The problem at this site is how to bind a strongly acidic surface, where helices and loops mix carboxylates with small nonpolar side chains and exposed backbone. A binder has to make up for the water it strips from those polar groups while fitting the surface between them. The target was an IS5 family transposase from Halobacteria, possibly just one domain of it, and the binder was an antibody Fv. Nothing was assayed, so all structures and effects on binding are model predictions.

Target sequence: MASLRRLAWMCRNLAKQHVDDPDVPAAPDGADGYAQWTQIALILFRVELEKSLRETEDYLNEMPGVLAVFDLDEAPHYSSFCRWENEYRMRELRRLLRA

Starting Fv: VH: QVQLQESGPGLVAPSQSLSITCTVSGFSLTRYLINWVRQPPGKGLEWLGMISRRGNTRYNSALKSRLSISKDNSKSQVFLKMNSLHTDDTARYYCARITPKGIDYWGQGTTLTVSS VL: DIVLTQSPASLSASVGETVTITCRASGNEDLHIAWYQQKQGKSPQLLVYSATKLEDGVPSRFSGSGSGTQYSLKINSLQPEDFGSYYCQHLNYYPLTFGGGTKLEIK

Computed backbone of the complex, before any changes:
Amino acid sequence: MASLRRLAWMCRNLAKQHVDDPDVPAAPDGADGYAQWTQIALILFRVELEKSLRETEDYLNEMPGVLAVFDLDEAPHYSSFCRWENEYRMRELRRLLRA
Amino acid sequence: QVQLQESGPGLVAPSQSLSITCTVSGFSLTRYLINWVRQPPGKGLEWLGMISRRGNTRYNSALKSRLSISKDNSKSQVFLKMNSLHTDDTARYYCARITPKGIDYWGQGTTLTVSS
Amino acid sequence: DIVLTQSPASLSASVGETVTITCRASGNEDLHIAWYQQKQGKSPQLLVYSATKLEDGVPSRFSGSGSGTQYSLKINSLQPEDFGSYYCQHLNYYPLTFGGGTKLEIK
């Protein structure tokens, strides 16, 4: 696999292509106020890594270089991933990764 | 307007402990990460550790057993503590704000001399 | 830990010359590299982030490049205020190590 930063860039680019407002800052309200493109990019990143929600939070917090690709400096709490993945149609998101 | 200022003891004897306070203004410790970096006289920069917005810490692997970083968000203060000082710990100590881009604001640093 | 090896360790150059400083990483990852300038007696200042992007207010005579394990900072048409020490840093995963530094002196 290419570097995790390259995977993160792919996820960021795919997410921004699929939202109405790709220029919204990643975390405009700080805490749990993440932009849609950021939520989708992080979901795609987790799906490609094949890690659990908790493992993804822990993994991201060890890798500020990957977080920086998402314009973040700390990972979302794993419960945020849980909420997002219940809100989005995951089959459609997984389809983005097949390119 | 963003400022960080370190305050420390200046001179400490070997085997004693160090405590340095970093006081910040112009931003909140609930929204930014703080790093500690030191620089021995005439030498390069050495990363010491960080404290996250949520209070999680990471440390330089070689120094981890002697370092402790904590903060008080309400006082806008970050604390660096180091035990069992050696003369090799003589350096200028910086606190610094970090963003996804890198370290964008540095304090002026405070000099620690470890000498008998 | 990622080890960053800067070269040269020191460099003498004249005003108006062009210089290049390199930063080589241990390992094989695509790095988030920052470059800092430290003038004598001052705190470091961020110049370049994400290997190639200039921090606001940094003159365009500075440029960063590189990928993989090798990164460079280029300074075109040196000015008197450019003399000092330069450090690379990776921001990929903890610890966020610095390179050993390059001292740029006036000739």

H: and L: mark the binder's heavy and light chains, each numbered sequentially, and residues without a prefix are the target's. In the starting design, the first lead, CDR-H2 faced Glu62, Asp73 and Glu74, CDR-H3 lay against Ala68 and its neighbouring loop, and CDR-L3 met Pro64 and Gly65.

The first step paired L:Y93D with L:Y94D in CDR-L3, and predicted recognition of the target was far poorer. L:Tyr94 had packed on Pro64, while L:Tyr93 only grazed Glu62, Met63 and Pro64. The variant had no reliable pose. Replacing rings with carboxylates near Glu62 plausibly cost packing and added repulsion, though neither edit can be blamed individually.

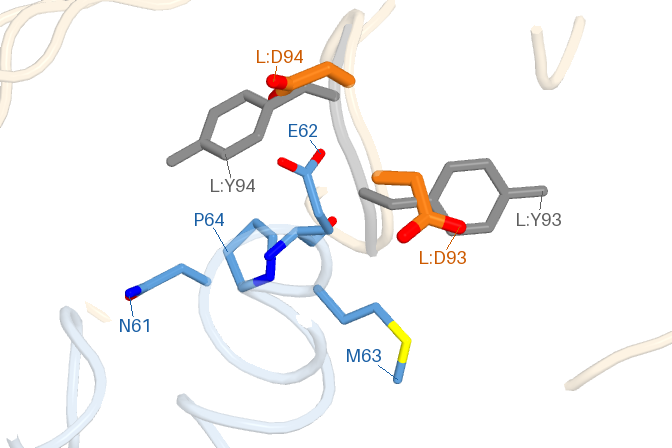
L:Y93D and L:Y94D laid onto the earlier pose beside Glu62, Met63 and Pro64, with old side chains gray, new ones orange and target residues blue. The close-ups each come from a single predicted structure, whose polar contacts are dashed; the description keeps to bonds found in a majority of the models.

With L:Y94M alone, the modelled complex was less favorable than the current lead's. Methionine still packed on Pro64 and added a backbone-to-backbone hydrogen bond with Glu62, but H:Pro100 lost its packing on Leu72. A flat aromatic ring probably makes a better partner for proline than a flexible chain does.

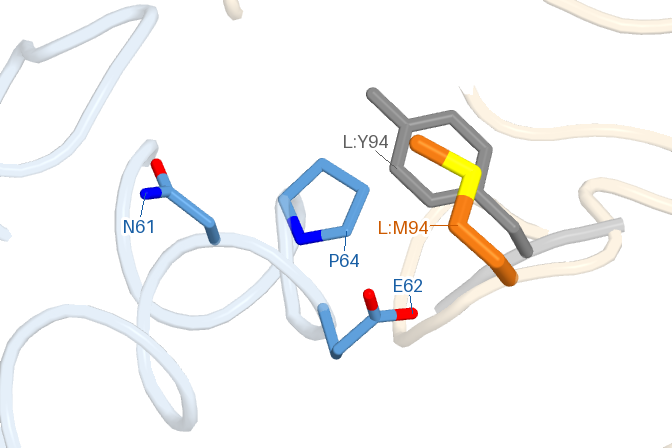
L:Y94M with Asn61, Glu62 and Pro64.

L:H32K, in CDR-L1, gave a weaker predicted grip. The histidine had only brushed Arg5 and Ala68, whereas lysine packed on Ala68. L:Tyr94 gained packing and a backbone hydrogen bond at Glu62, while H:Pro100 again came off Leu72. Although the site is acidic overall, this corner holds Arg5, which may make a positive charge unwelcome.

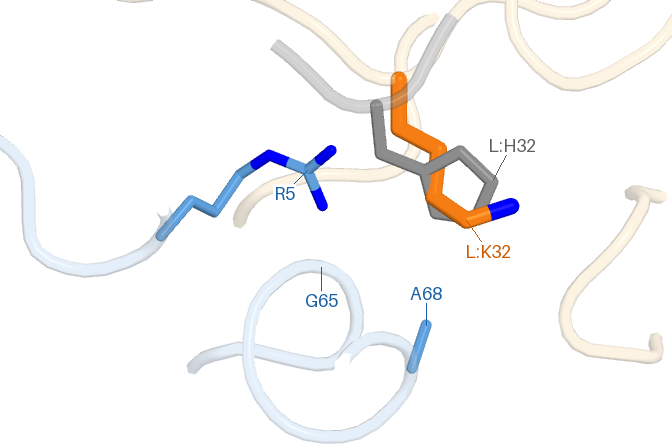
L:H32K with Arg5, Gly65 and Ala68.

In the H:R58Y variant, predicted recognition was essentially intact. This CDR-H2 arginine had formed a salt bridge with Glu62, and tyrosine made only glancing contact with Asn61 and Glu62. The bridge was apparently replaceable, perhaps because exposed ion pairs often gain little over staying hydrated. The lead stayed as it was.

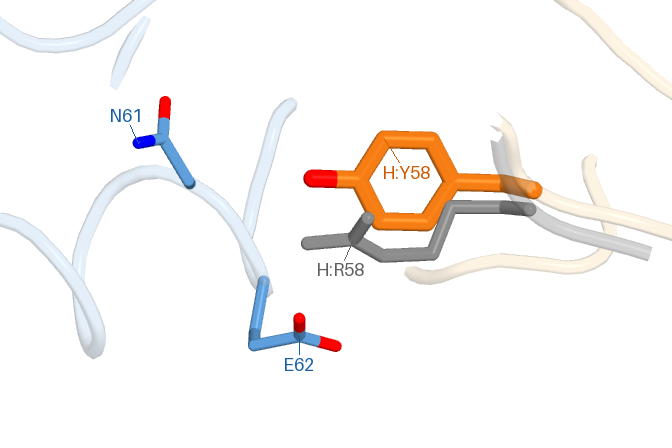
H:R58Y with Asn61 and Glu62.

The H:P100Y variant was predicted to bind more favorably than the current lead. At this CDR-H3 position, proline had packed on Ala68, Asp71, Leu72 and Asp73, and tyrosine kept all but Asp73. The list of partners does not explain the gain, but a broad ring may cover the patch better, and removing proline frees a backbone NH. The edit was carried forward.

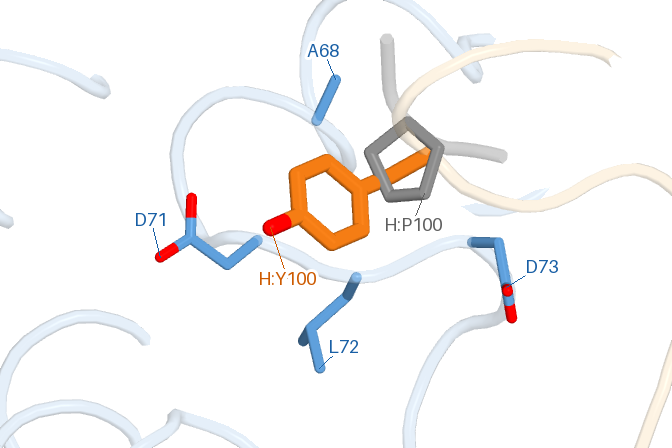
H:P100Y with Ala68, Asp71, Leu72 and Asp73.

With H:Y100K, the binder was predicted to grip worse. Lysine kept the tyrosine's packing partners and added a salt bridge to Asp71 and a backbone hydrogen bond to Asp73, while L:His32 gained packing on Gly65. However, H:Arg53 lost its bridge to Asp73, and H:Arg54 lost its bridge and packing at Glu74. The new ion pair seemingly could not make up for the missing ring and the disturbed CDR-H2.

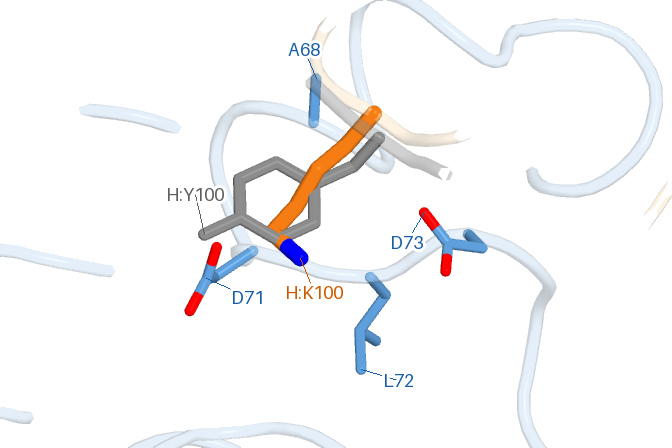
H:Y100K with Ala68, Asp71, Leu72 and Asp73.

The next step combined H:R54H with L:L31E, and predicted recognition fell sharply. In the current lead, H:Arg54 of CDR-H2 bridged Glu57 and Glu74, packed on Glu74 and hydrogen-bonded to the Ala75 backbone. The shorter histidine hardly reached Glu74. In CDR-L1, L:Leu31 had skimmed Arg5, glutamate found no lasting partner, and neighbouring L:Asp30 lost its salt bridge to Arg5. Either edit could have done the damage.

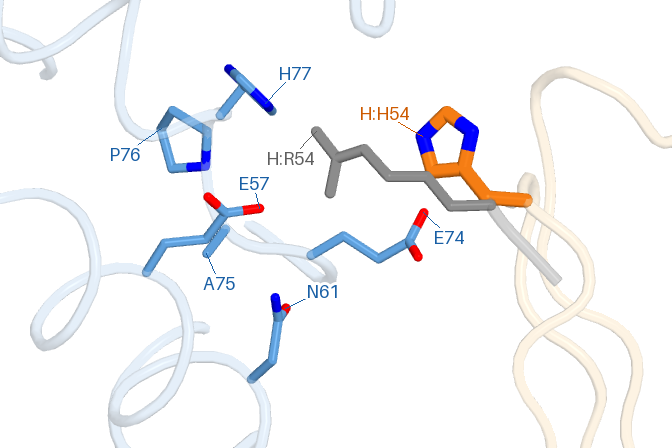
H:R54H with Glu57, Asn61, Glu74 and Ala75.

H:R54Y by itself gave far less favorable computed binding than the current lead. No dependable pose emerged to show what replaced the arginine's contacts with Glu57, Glu74 and Ala75. My inference is that a bulky, rigid ring fits poorly where a slender polar chain had lain along Glu74.

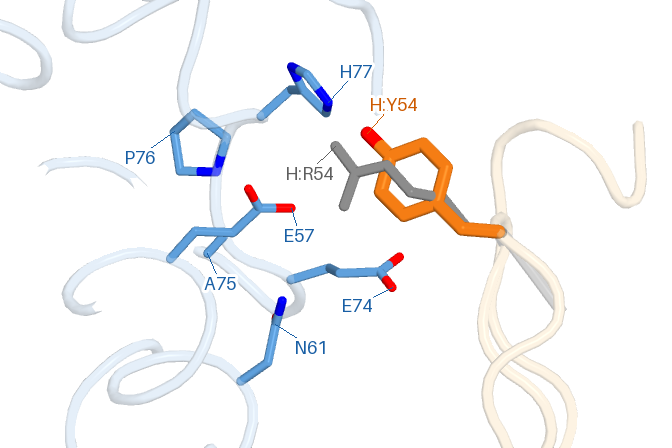
H:R54Y with Glu57, Glu74, Ala75 and His77.

With H:Y100F and L:L91P together, the predicted grip was much weaker. H:Tyr100 had covered Ala68, Asp71 and Leu72, and L:Leu91 in CDR-L3 had shared a backbone hydrogen bond with Gly65. The variant could not be placed with confidence. Proline restricts the backbone and could have spoiled the Gly65 bond, so this step cannot show whether the tyrosine hydroxyl matters.

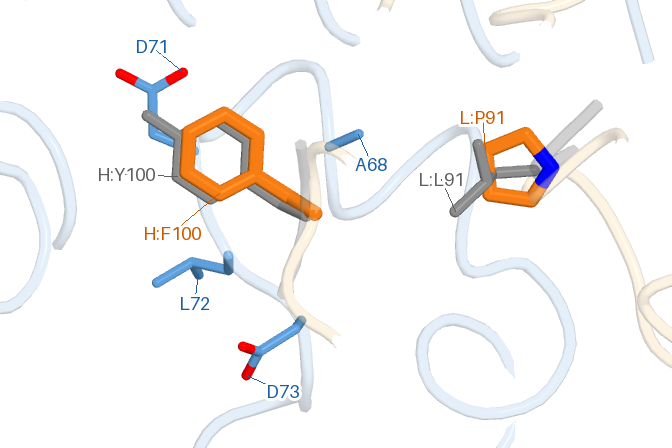
The H:Y100F and L:L91P variant, with Ala68, Asp71, Leu72 and Asp73.

In the variant carrying H:L33K and L:Y93V, predicted recognition was about unchanged. H:Leu33 of CDR-H1 had packed on Asp73, while lysine packed on both Asp73 and Glu74 and hydrogen-bonded to the Asp73 backbone. L:Tyr93 had rested on Met63, and valine touched Met1 instead. H:Tyr100 gained a backbone hydrogen bond to Asp73, but H:Arg53 lost its bridge there and H:Arg54 its packing on Glu74. Gains and losses may have cancelled, and neither edit was kept.

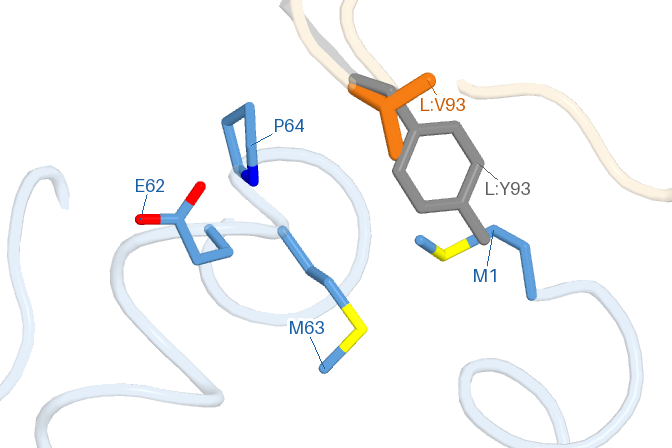
L:Y93V with Met1, Glu62, Met63 and Pro64.

The L:H32I variant was predicted to bind much less favorably than the current lead. The histidine had been packing on Ala68, and with isoleucine there was no trustworthy pose. A branched hydrocarbon might suit alanine, but it offers nothing polar to nearby Arg5 and is bulky close to the backbone, either of which could explain the drop.

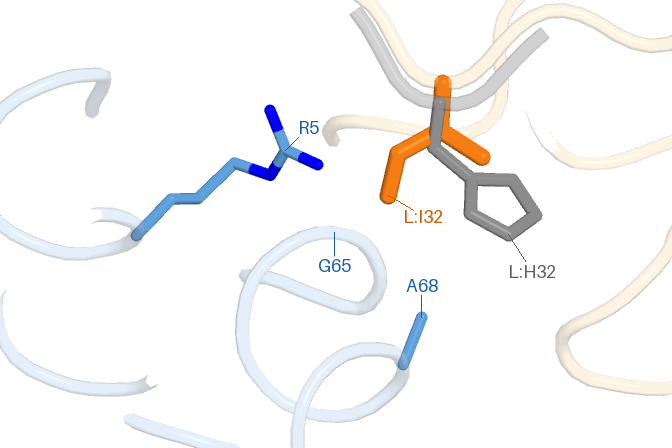
L:H32I with Arg5, Gly65 and Ala68.

With H:R54P plus H:Y100N, the binder was predicted to grip far worse. The pose shifted, leaving proline just grazing Asp58 and Glu62, away from the arginine's partners. Asparagine left the tyrosine's patch, packed on Pro64 and hydrogen-bonded to Asp73 and the Leu72 backbone. H:Ser52 and H:Arg53 gave up their bonds to Asp73 and Glu74 for contacts with Glu62 and Asn61, and H:Arg31 bridged Glu74 instead. Changing both anchors at once apparently let the heavy chain slide into a poorer arrangement.

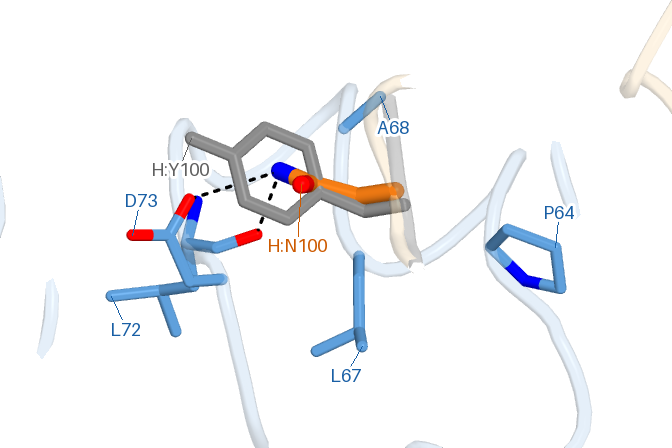
H:Y100N with Pro64, Ala68, Leu72 and Asp73, the old binder laid onto the new pose.

In the H:R58L variant, predicted recognition was far poorer. Leucine gave up the Glu62 salt bridge and held no stable contact with the target. H:Arg53 also lost its bridge to Asp73, though H:Tyr100 gained a backbone hydrogen bond there. Since tyrosine had been tolerated, lost charge alone is an unlikely cause. The position may need a long side chain with a polar tip.

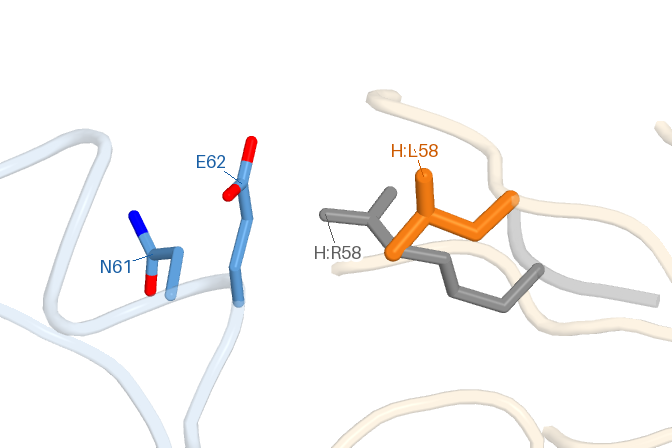
H:R58L with Asn61 and Glu62.

Simulations of H:L33I together with L:N92R predicted far less favorable binding than for the current lead. H:Leu33 had packed on Asp73, and L:Asn92 in CDR-L3 had made a backbone-to-backbone hydrogen bond with Gly65. The variant's placement was uncertain. Arginine might crowd this close approach or repel Arg5, but the branching of isoleucine could also have contributed.

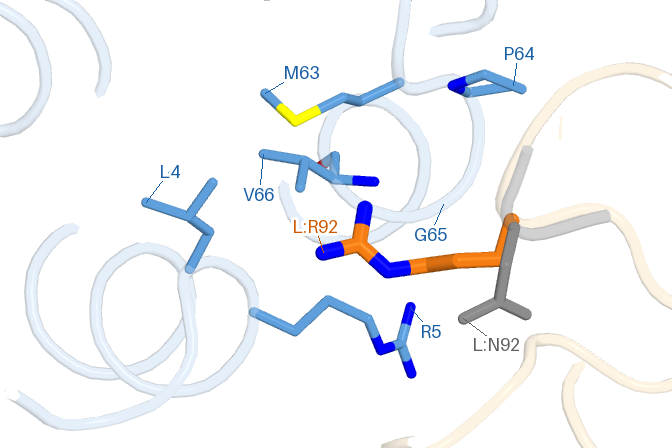
L:N92R laid onto the earlier pose, with Arg5, Pro64, Gly65 and Val66.

With H:R53G and H:N56R, both in CDR-H2, the predicted grip improved. H:Arg53 had bridged Asp73 and Glu74, with packing and a backbone hydrogen bond at Glu74, which glycine only brushed. H:Asn56 had lacked a steady partner, whereas arginine packed on and hydrogen-bonded to Asn61 and bridged Glu74. H:Arg54 lost its own Glu74 bridge, and H:Tyr100 gained a backbone hydrogen bond to Asp73. Net charge was unchanged, so better placement of that charge is a plausible reason, though glycine may also have relaxed the loop. Both edits joined the lead.

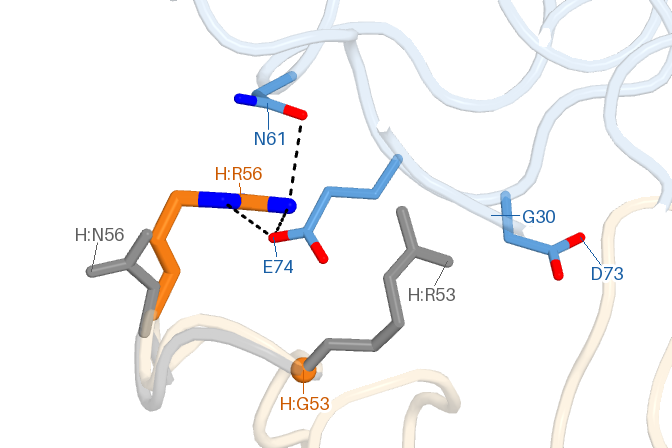
H:R53G and H:N56R with Asn61, Asp73 and Glu74.

In the L:H32Q variant, predicted recognition was better. Glutamine kept the histidine's packing on Ala68 and added a hydrogen bond to Arg5, while H:Arg56 gained packing on Glu74. A neutral amide can accept a hydrogen bond from arginine, which neither lysine nor isoleucine can do with its side chain, and that would fit all the results here. This became the current lead.

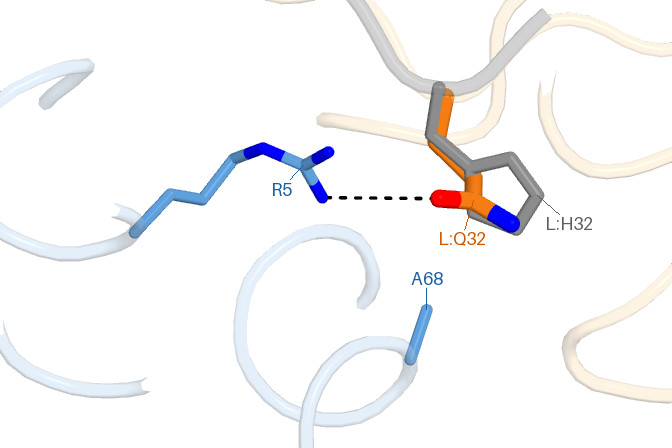
L:H32Q with Arg5 and Ala68.

In simulations, the H:R54Q variant was predicted to bind about as favorably as the current lead. Glutamine kept the packing on Glu74 but lost the hydrogen bond to the Ala75 backbone. By now H:Arg54 made no salt bridge and H:Arg56 paired with Glu74, so a flexible, neutral polar chain apparently sufficed. That tolerance may not extend to the earlier lead. The edit was not kept.

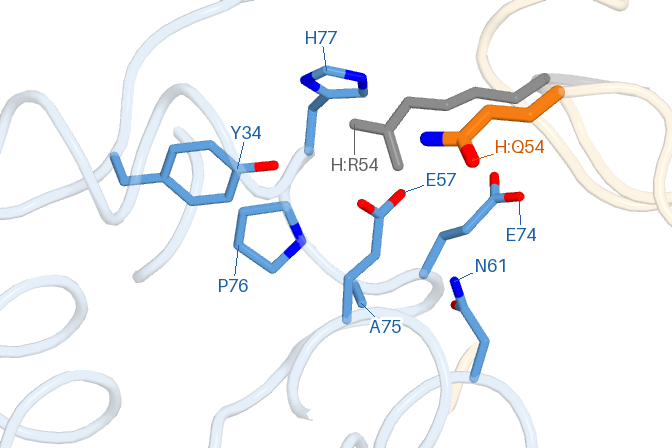
H:R54Q with Glu57, Glu74, Ala75 and His77.

The best design overall carried H:R53G, H:N56R, H:P100Y and L:H32Q. It was predicted to bind far better than the start, with a confidently modelled interface.

Final Fv: VH: QVQLQESGPGLVAPSQSLSITCTVSGFSLTRYLINWVRQPPGKGLEWLGMISGRGRTRYNSALKSRLSISKDNSKSQVFLKMNSLHTDDTARYYCARITYKGIDYWGQGTTLTVSS VL: DIVLTQSPASLSASVGETVTITCRASGNEDLQIAWYQQKQGKSPQLLVYSATKLEDGVPSRFSGSGSGTQYSLKINSLQPEDFGSYYCQHLNYYPLTFGGGTKLEIK

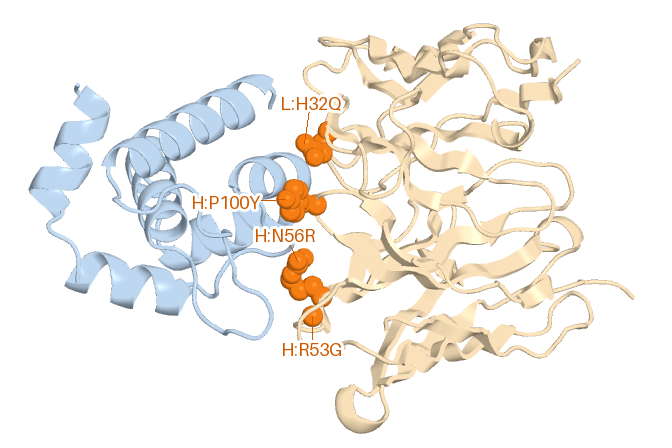
The whole final complex, with the target pale blue, the binder pale orange and side chains that differ from the start as orange spheres.

For this target, the predictions favor well-placed charge supported by ring packing. Glu74 was the polar hub, held by H:Ser52, the H:Gly53 backbone, a flexible polar chain at H:54 and an arginine at H:56 that also reached Asn61. They favor tyrosine at H:100 over Ala68, Asp71 and Leu72, tyrosine at L:94 against Pro64, and arginine or tyrosine at H:58 near Glu62. Around Arg5, they favor glutamine at L:32 alongside the retained L:Asp30. The backbone bonds from L:Leu91 and L:Asn92 to Gly65 look worth preserving, although those positions were only changed in pairs.

The predictions argue against lysine or isoleucine at L:32, tyrosine at H:54, leucine at H:58, methionine at L:94 and aspartates at L:93 and L:94 together. They also argue against adding positive charge simply because the surface is acidic: at H:100, the ring was predicted to bind better than a lysine that formed a salt bridge.